Reading a nanobody interface on an archaeal ribonuclease P protein

The target is ribonuclease P protein component 2 from Candidatus Aenigmatarchaeota archaeon; the sequence below may be one domain of it. Ribonuclease P is best known for trimming the leading end of precursor transfer RNAs.

Target sequence: MIQQEKLKILPPILREKERYISFRIISEETIVYSDLESSIWQTLLEFYGERGLSEMSMWLVKNLYNEVKKIGVIRCNNKSVSKVIAGLGLITRLGEGRVNFKIEKVSGTIRGLRL

The binder is a nanobody, a single antibody domain that contacts its target mainly through three loops, CDR1, CDR2 and CDR3.

Starting binder sequence: QVQLQQSGGGLVQAGGSLRLSCAASGRTSSILFMGWFRQAPGKEREFVGGIIWEDGDTTYADSVRGRFTISRDDAKATVYLQMNSLKPEDTAVYYCATVLLLSDYSGAVIENIWGQGTQVTVSS

Structure prediction before any mutation:
């Protein structure tokens, strides 16, 4: 990965800062990861375009998705937290079910989310 | 509680311009984002453009980039959509929307509020 190798060259202080956003899905239905991922991706792509989304370094962290508790985690750069949250706020349906989102915590590390 | 009041819109010939306004009232300090969506008959609602309230960063759908401009008046909690070089395909009902971030509990609740919609019709 070319992007990964470039990050190893830079001193830590010059690297892009990462943020993790934990969120709860408010819904009466079970939310399958693939539906969540598709909806978040499509919404953010529509709002911010390919370039904007690329600049956010946005990633839904699959192995941290808790389907029972309906808690998910998004990684993005520190400058894009508000854009991610705005996008989540405009998702009102997943499939045919109504949804809403609650932000649980924002942290620079996964440990700081206290999942 | 926040309410949105839209104004502007109407009928205009292709190549013309219109300016839409969306004023927020109530607890406007919780505004994270304000933006515009549109829906033509028989089509899904689509994003037009928006502004992140904290830093004023704007974004636009590709179909309107370069023709539409978003600006705001912080004191009035109002966002404007200046639409130039209008085309018949811009005909739609335009909705203002806001995303609120409300931190009163053990987390941050996200809400969205939508304006009533205003018709924009561009004749050829």
């Amino acid at each position: 990965m070319i992007q990964q190798e470039k990050l190893k060259i830079l001193p830590p202080i010059l690297r892009e800062k990462e943020r993790y956003i934990s969120f709860r899905i408010i819904s009466e239905e079970t939310i399958v990861y693939s539906d969540l991922e598709s909806s978040i991706w499509q919404t953010l792509l529509e709002f911010y375009g390919e370039r904007g989304l690329s600049e956010m370094s946005m990633w839904l962290v699959k192995n941290l998705y808790n389907e029972v508790k309906k808690i998910g985690v998004i990684r993005c750069n520190n400058k894009s937290v508000s854009k991610v949250i705005a996008g989540l706020g405009l998702i009102t349906r997943l499939g045919e079910g109504r949804v809403n989102f609650k932000i649980e915590k924002v942290s620079g590390t996964i440990r700081g989310l206290r999942l | 509680q926040v309410q949105l009041q839209q104004s502007g819109g109407g009928l205009v010939q292709a190549g013309g311009s219109l300016r839409l306004s969306c004023a927020a009232s109530g607890r406007t300090s919780s505004i994270l984002f304000m933006g515009w969506f549109r829906q033509a008959p028989g089509k899904e609602r689509e994003f037009v453009g928006g502004i992140i309230w904290e830093d004023g960063d704007t974004t636009y759908a590709d179909s309107v980039r370069g023709r539409f401009t978003i600006s705001r008046d912080d004191a009035k909690a109002t966002v404007y959509l200046q639409m130039n070089s209008l085309k018949p395909e811009d005909t739609a009902v335009y909705y203002c929307a806001t995303v609120l971030l409300l931190s009163d509990y053990s987390g941050a609740v996200i809400e969205n509020i939508w304006g009533q919609g205003t018709q924009v019709t561009v004749s050829s």

Numbers run sequentially along each chain as shown, not by an antibody scheme. Nothing here has been measured at the bench: the structures and the rankings are all computed, so "better" and "worse" always mean predicted to be so.

The site on the target combines greasy and charged surfaces. Helix residues F47, I85, A86 and L90 offer nonpolar side chains, with Y48 and S82 nearby. K83 adds a positive charge. A strand running through N100, F101, K102 and I103 presents backbone as well as side chains. In the starting model, the binder's CDR1 residues L32 and F33 lie against the helices. In CDR2, I52 meets the target's S82 and K83, D57 forms a salt bridge with K83, and T59 lies near Y48. CDR3 supplies V99 and I110 to the nonpolar surface, while A108 pairs backbone to backbone with I103. Framework residues F37 and F47 of the binder also rest on the target's F47.

Each design below changes the template, the best design so far. A design that ranks better becomes the new template; otherwise the template stays. Every design carries at least two mutations, so credit or blame for any single one is tentative.

The first design carries F33V, I52M, T59H and A97S. In the template, F33 touches the target's A86 and L90, I52 covers S82 and K83, and T59 hydrogen-bonds to the backbone of F47 while resting on Y48. A97, in CDR3, has no steady target contact.

This design ranks worse, and the template stands. V33 now meets the target's F47 and A86, M52 meets K83 and A86, and H59 keeps Y48 but loses the hydrogen bond. S97 still touches nothing. One plausible factor is that valine offers less nonpolar surface than phenylalanine at position 33.

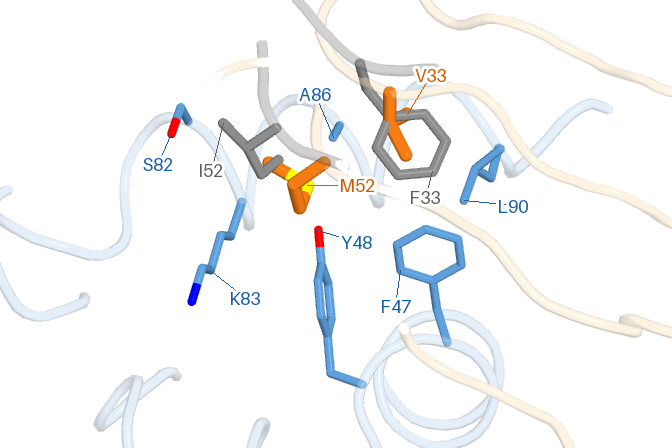
Close-up of I52M and F33V near target residues F47, Y48, S82, K83, A86 and L90, with the old side chains gray, the new ones orange and the target blue. Here and below, any dashes link polar atoms that lie close in one sampled model; only those that persist from model to model count as bonds in the text.

Next come A108S and I110L, both in CDR3. A108 pairs with the target's I103 through backbone alone. I110 nestles among I85, G89, F101 and I103, and its backbone hydrogen-bonds to N100.

The pair ranks better and becomes the template. S108 keeps its backbone pairing. L110 contacts I85, L88, G89 and I103, keeps the N100 bond and adds a backbone pairing with F101. Elsewhere, F33 loses L90 and T59 loses its bond to F47. Leucine and isoleucine are equally large, so any gain at 110 probably comes from shape rather than added greasiness.

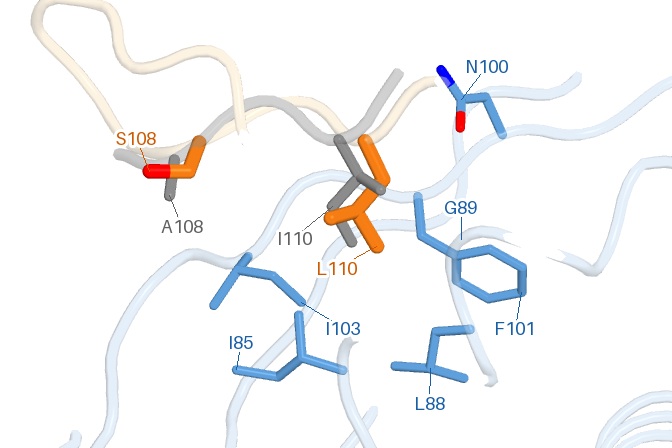
Close-up of I110L and A108S with target residues I85, L88, G89, N100, F101 and I103.

On this template, a design combines G107I with S108L. G107 only grazes the target's K102 and I103, and S108 holds I103 by its backbone.

It ranks far worse, so neither mutation is kept. I107 lies against K102, and L108 adds side-chain contact with I103 to the surviving backbone bond. The binder's E54 gains a hydrogen bond to S82, but S106 loses the one it had with K102. A bulky side chain at 107, where glycine had none, may disturb that neighboring polar link.

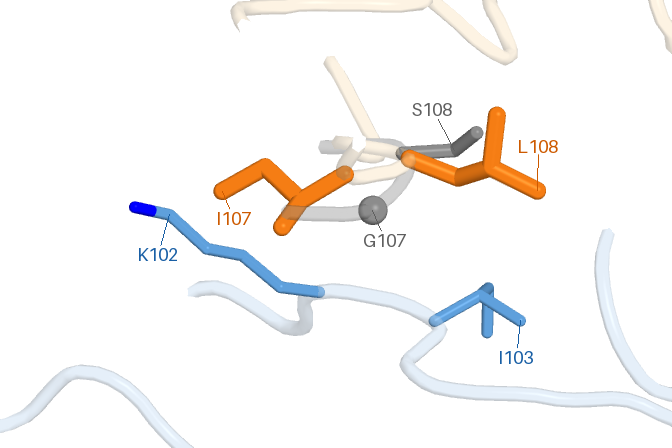
Close-up of S108L and G107I with target residues K102 and I103.

E54L and S108R are tried together. E54, in CDR2, comes only marginally within reach of the target's S82; S108 again contributes its backbone bond to I103.

The result ranks worse, and the template is unchanged. L54 is no closer to S82 than glutamate was. R108 keeps the backbone bond, lies against I103 and hydrogen-bonds to the backbone of the target's E104. Contacts are added rather than lost, so they do not explain the drop.

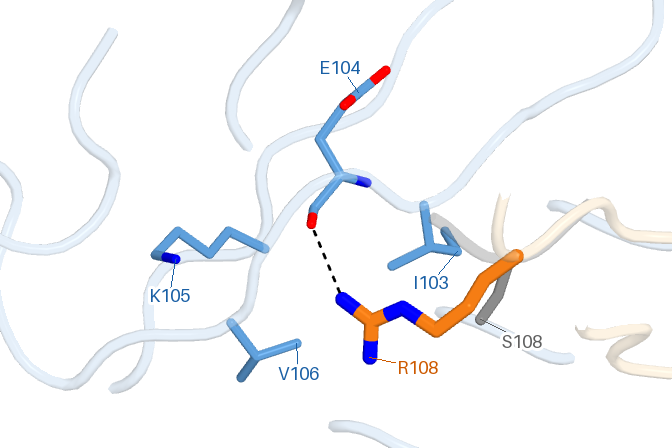
Close-up of S108R with target residues I103, E104, K105 and V106.

The following design spans all three loops: F33Y, I52L, T59P and S108D. In the template F33 touches the target's A86, I52 covers S82 and K83, T59 rests on Y48, and S108 pairs with I103.

This combination ranks far worse and is dropped. The model cannot place the binder reliably, so no new contacts can be read. An acidic side chain at 108, close to nonpolar I103, may be part of the problem, but four changes are entangled here.

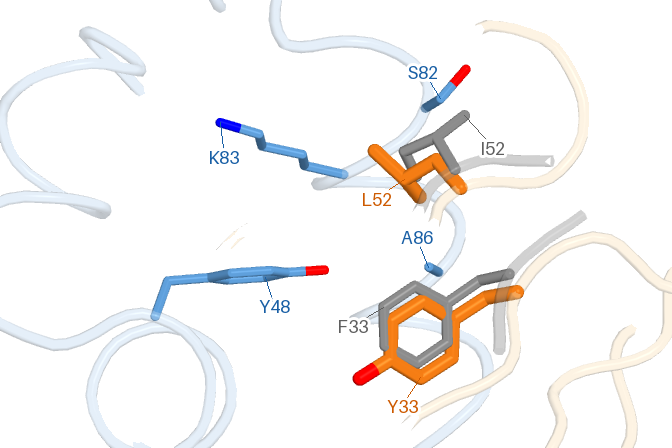
Close-up of I52L and F33Y with target residues Y48, S82, K83 and A86.

Another four-part design has F33T, E54D, D104I and N112V. F33 rests on the target's A86 and E54 sits at the edge of S82. In CDR3, D104 forms a salt bridge with K102, and the side chain of N112 hydrogen-bonds to the backbone of G89.

Again the ranking is far worse, the placement is unreliable, and the template stays. Isoleucine has no charge with which to answer K102, a likely cost, though not one that can be separated from the other three changes.

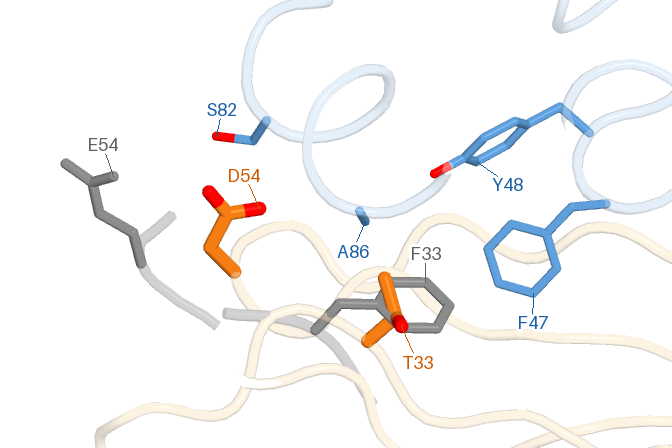
Close-up of F33T and E54D with target residues F47, Y48, S82 and A86.

Two neighbors in CDR3 change next, S106E and G107D. S106 hydrogen-bonds to the target's K102, while G107 makes only slight contact with K102 and I103.

Far worse is the verdict, and both mutations are set aside. E106 finds no steady partner, whereas D107 forms a salt bridge with K102. E54 also gains a hydrogen bond to S82, and D57 lies closer against K83. An added opposite charge near K102 evidently does not ensure a better prediction; the contacts leave the size of the drop unexplained.

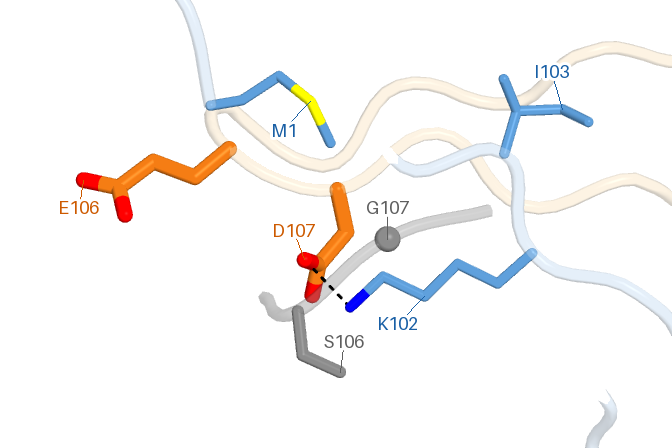
Close-up of G107D and S106E with target residues M1, K102 and I103.

G107I returns, this time with L110G. L110 is the template's central greasy contact, touching the target's I85, L88, G89 and I103, with backbone bonds to N100 and F101.

The design ranks far worse, and the template holds. The binder settles in a different position. I107 now meets I85, G89 and I103, but G110 only brushes T92. The bonds from S106 to K102 and from S108 to I103 disappear, as does V109's contact with K102. Removing the large nonpolar side chain at 110 probably weakens the anchoring of CDR3.

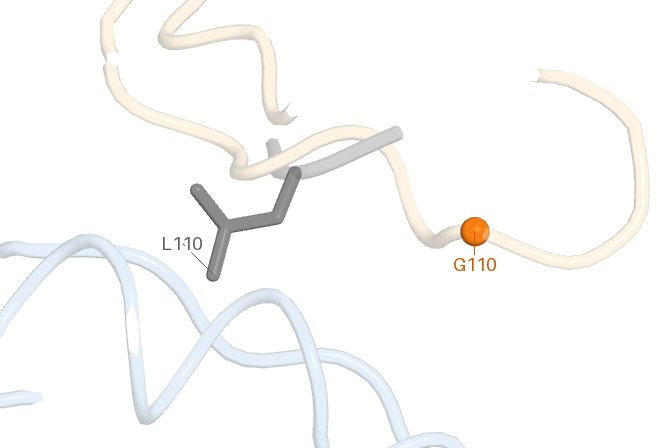
Close-up of L110G, with the old binder laid onto the new pose and no target residue close enough to be drawn.

Now L32D, D57P, L101I and D104Y are combined. L32 lies on the target's I85 and A86; D57 and D104 form salt bridges with K83 and K102 respectively. L101 comes only loosely near I85 and I103.

This one ranks far worse and is not carried forward. No dependable arrangement emerges from the model. Aspartate at 32 would put a charge beside nonpolar I85 and A86, a probable mismatch, but two salt-bridging residues are removed as well.

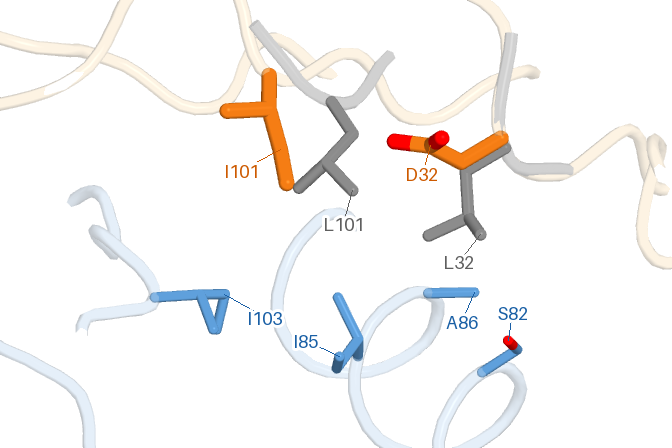
Close-up of L32D and L101I, with the variant laid onto the earlier design's pose, near target residues S82, I85, A86 and I103.

L102K and N112Q make a quieter pair. L102 has no steady target contact, and N112's side chain bonds to the backbone of the target's G89.

Even so, the design ranks worse, leaving the template as it was. K102 of the binder still touches nothing, and Q112 preserves the bond to G89. F33 regains L90, E54 bonds to S82, and T59 recovers its bond to F47's backbone. The listed contacts offer no reason for the decline.

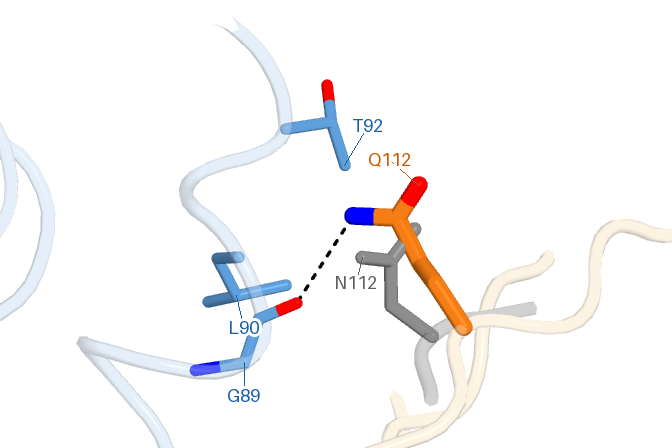
Close-up of N112Q with target residues G89, L90 and T92.

L32I is paired with G107L. L32 covers the target's I85 and A86, and G107 is the glycine that lightly meets K102 and I103.

The pair ranks far worse and the template remains. I32 keeps I85 but loses A86. L107 lies against K102 and E104, E54 gains a bond to S82, and S106 loses its bond to K102. As with isoleucine at 107, the bulk of leucine may interfere with the polar contact next door.

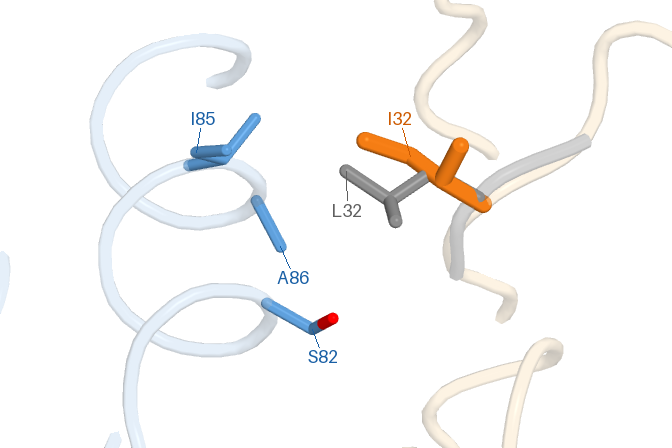
Close-up of L32I with target residues S82, I85 and A86.

The next set is L32R, V99F, V109I and N112Q. L32 meets the target's I85 and A86, V99 rests on A86, G89 and L90, V109 lies on K102, and N112 bonds to G89's backbone.

It ranks far worse, and none of the four is retained. The binder cannot be placed with confidence. Arginine's positive charge seems poorly matched to the nonpolar surface around 32, though V99F could equally contribute.

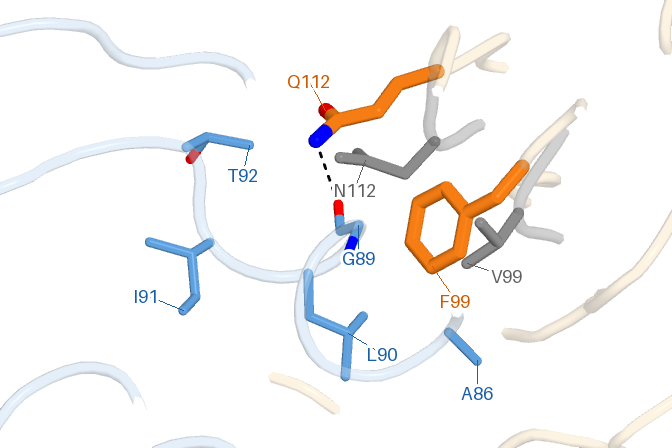
Close-up of V99F and N112Q with target residues A86, G89, L90, I91 and T92.

E54N and V109M follow. E54 sits at the margin of the target's S82, and V109 covers K102.

This design ranks better, and both mutations enter the template. N54 has no steady contact at all. M109 stays on K102 and also reaches I26. The likely reason is methionine's longer nonpolar side chain, which extends the contact surface, although a share for E54N cannot be excluded.

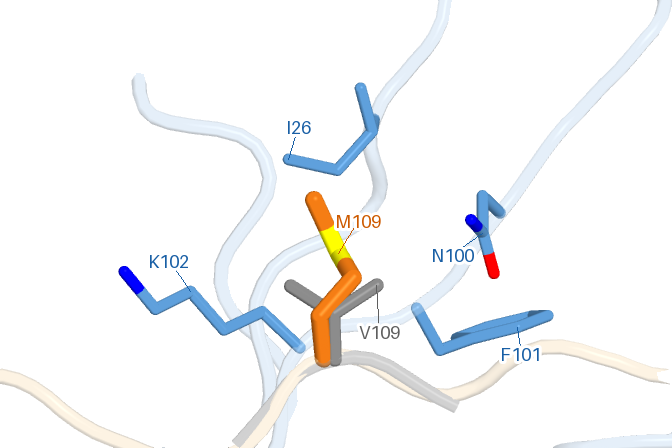
Close-up of V109M with target residues I26, N100, F101 and K102.

With that template, L101P and L110V are introduced. L101 just reaches the target's I85; L110 fills the nonpolar area formed by I85, L88, G89 and I103 and makes backbone bonds to N100 and F101.

The outcome ranks far worse, so L101 and L110 stay. The model gives no trustworthy placement. Valine is shorter than leucine and probably fills this area less well, but the proline may matter too.

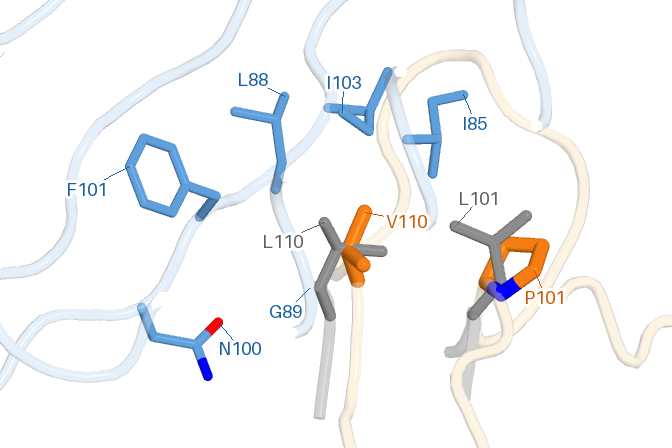
Close-up of L110V and L101P with target residues I85, L88, G89, N100, F101 and I103.

L32E and D104T come together. L32 lies over the target's I85 and A86, and D104 pairs its charge with K102.

The design ranks worse, and the template does not change. E32 forms a hydrogen bond to S82 and still touches I85, but A86 is lost. T104 barely reaches K102. Losing the negative charge opposite that lysine is a reasonable suspect.

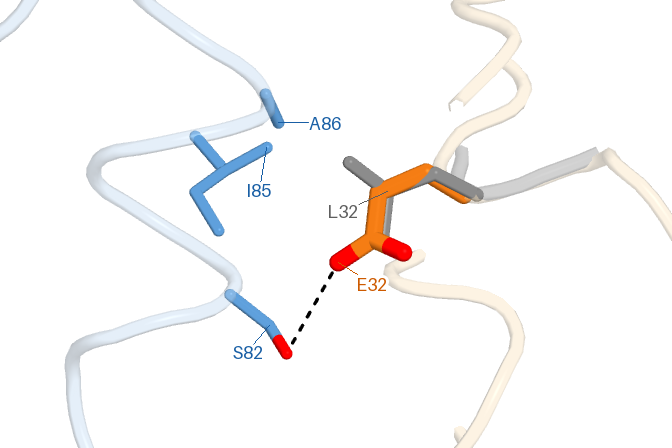
Close-up of L32E with target residues S82, I85 and A86.

D104N is then joined by S108D. D104 again begins in a salt bridge with the target's K102, and S108 in its backbone pairing with I103.

Here too the design ranks worse and the template is kept. N104 has no steady contact, while D108 retains the backbone bond. Asparagine is close to aspartate in size but uncharged, which suggests that charge matters at 104.

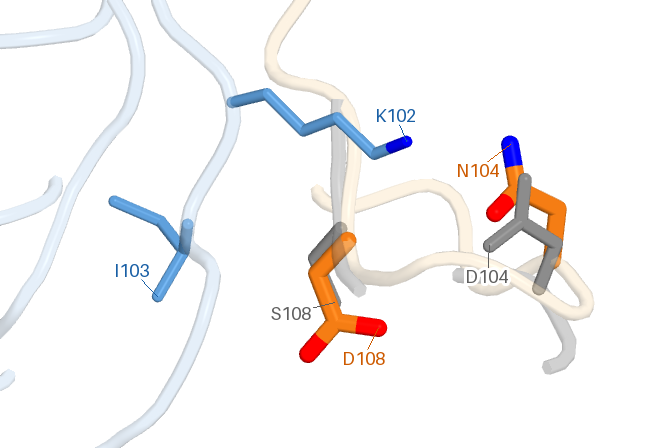
Close-up of S108D and D104N with target residues K102 and I103.

T59I and M109L are next. T59 rests on the target's Y48, and M109 spans I26 and K102.

The pair ranks worse, so threonine and methionine remain. I59 still touches Y48. L109 meets N100 and K102 but no longer I26. D57 gains contact with K83, while I52 loses S82, and both D104 and S106 lose their polar links to K102. That loss of polar contacts probably counts against the design.

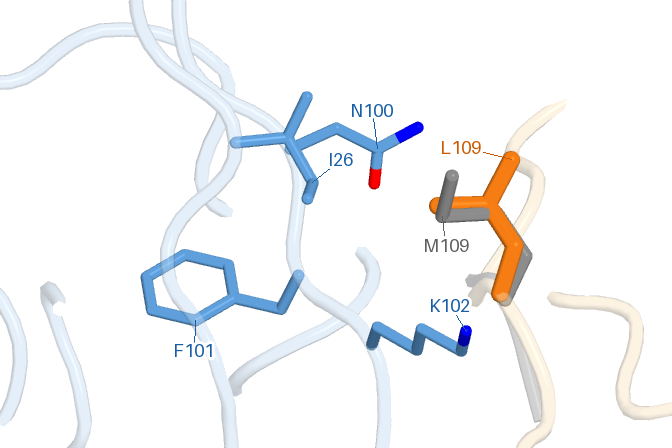
Close-up of M109L with target residues I26, N100, F101 and K102.

I52W is combined with L110I. I52 covers the target's S82 and K83, and L110 holds the nonpolar center of the site.

It ranks far worse and the template stands. W52 spreads over Y48, K83 and A86. I110 keeps every contact of leucine and adds F101. N54 bonds to S82, D55 forms a salt bridge with K83, and T59 bonds to F47's backbone. Yet F33 loses A86 and T59 loses Y48, perhaps because tryptophan's bulk crowds its neighbors.

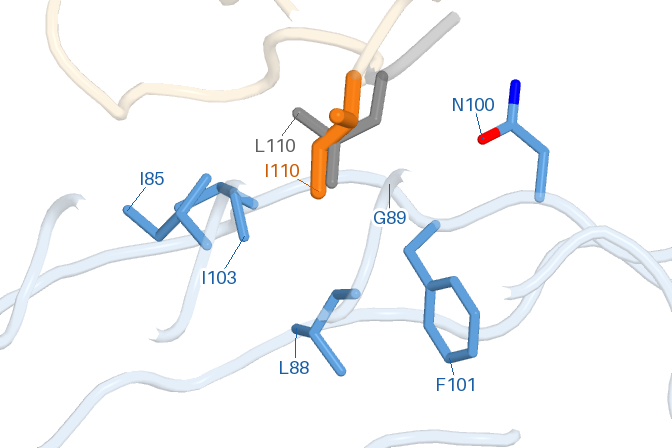
Close-up of L110I with target residues I85, L88, G89, N100, F101 and I103.

Another design brings F33W, I52V, T59N and N112I. F33 starts on the target's A86, I52 on S82 and K83, and T59 on Y48. N112 hydrogen-bonds to the backbone of G89.

It ranks better, and all four mutations join the template. W33 meets L90, V52 meets Y48 and K83, and I112 gives up its hydrogen bond for light contact with G89, L90 and T92. N59 hydrogen-bonds to the backbone of E46 and F47 and touches F47 and Y48. D55 gains a salt bridge with K83 and L101 settles on I85, but M109 loses I26 and D57 lies near the like-charged E55. Asparagine's polar side chain, able to bond to exposed backbone, is a likely contributor.

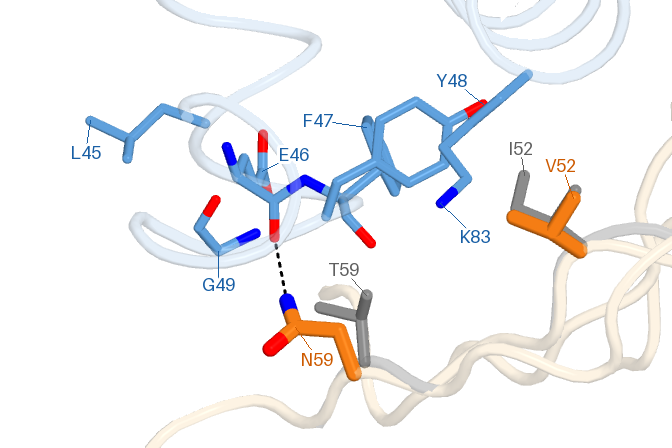
Close-up of T59N and I52V, with the old binder laid onto the new pose, near target residues L45, E46, F47, Y48, G49 and K83.

That design is the best overall, and it ranks far better than the starting one. It carries F33W, I52V, E54N, T59N, A108S, V109M, I110L and N112I, and its interface is modelled with confidence.

Final binder sequence: QVQLQQSGGGLVQAGGSLRLSCAASGRTSSILWMGWFRQAPGKEREFVGGIVWNDGDTNYADSVRGRFTISRDDAKATVYLQMNSLKPEDTAVYYCATVLLLSDYSGSMLEIIWGQGTQVTVSS

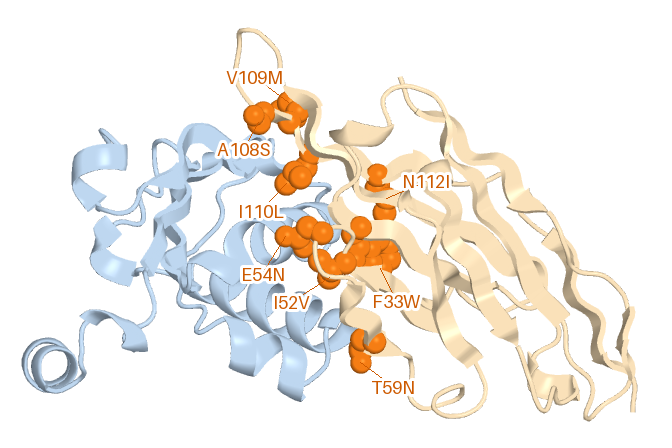
The whole final complex, with the target pale blue, the binder pale orange and the side chains that differ from the start shown as orange spheres.

What does this target want from a binder? The predictions favor a nonpolar core ringed by selective polar contacts. At the center is L110, facing the target's I85, L88, G89, F101 and I103 while its backbone bonds to N100 and F101. Designs with glycine, valine or a return to isoleucine there all rank far worse, though each carries another mutation. L32 and V99 support this core. Aspartate, glutamate, arginine and even isoleucine at 32 all appear in designs that rank lower, so leucine is the safest choice.

Around K83, acidic D55 and D57 suit the target's positive charge. Position 52 appears to favor a compact branched nonpolar residue: valine is in the best design, while those with methionine, leucine or tryptophan fall behind. At 59, asparagine looks best for reaching the backbone of E46 and F47; histidine, proline and isoleucine do not fare well in their combinations. Tryptophan at 33 is promising but unproven alone, and the poor result with tyrosine warns against assuming that any aromatic will do.

Along the strand, the predictions favor keeping G107 small, since every design with isoleucine, leucine or aspartate there ranks far worse. Serine at 108 is preferred over leucine, arginine or aspartate, even though the backbone bond to I103 often survives those changes. S106 is worth keeping for its link to K102. So is D104, whose replacements all accompany lower rankings, although its salt bridge is not among the final model's main contacts. Methionine at 109 outperforms the alternatives tried, even after its contact with I26 is lost.

Finally, a longer list of contacts does not guarantee a better ranking. The N112 hydrogen bond proves dispensable in the best design, while several designs gain bonds and still fall behind. The predictions favor protecting the leucine-centered core and the small residues of CDR3 first, then adding polar contacts at the CDR2 edge.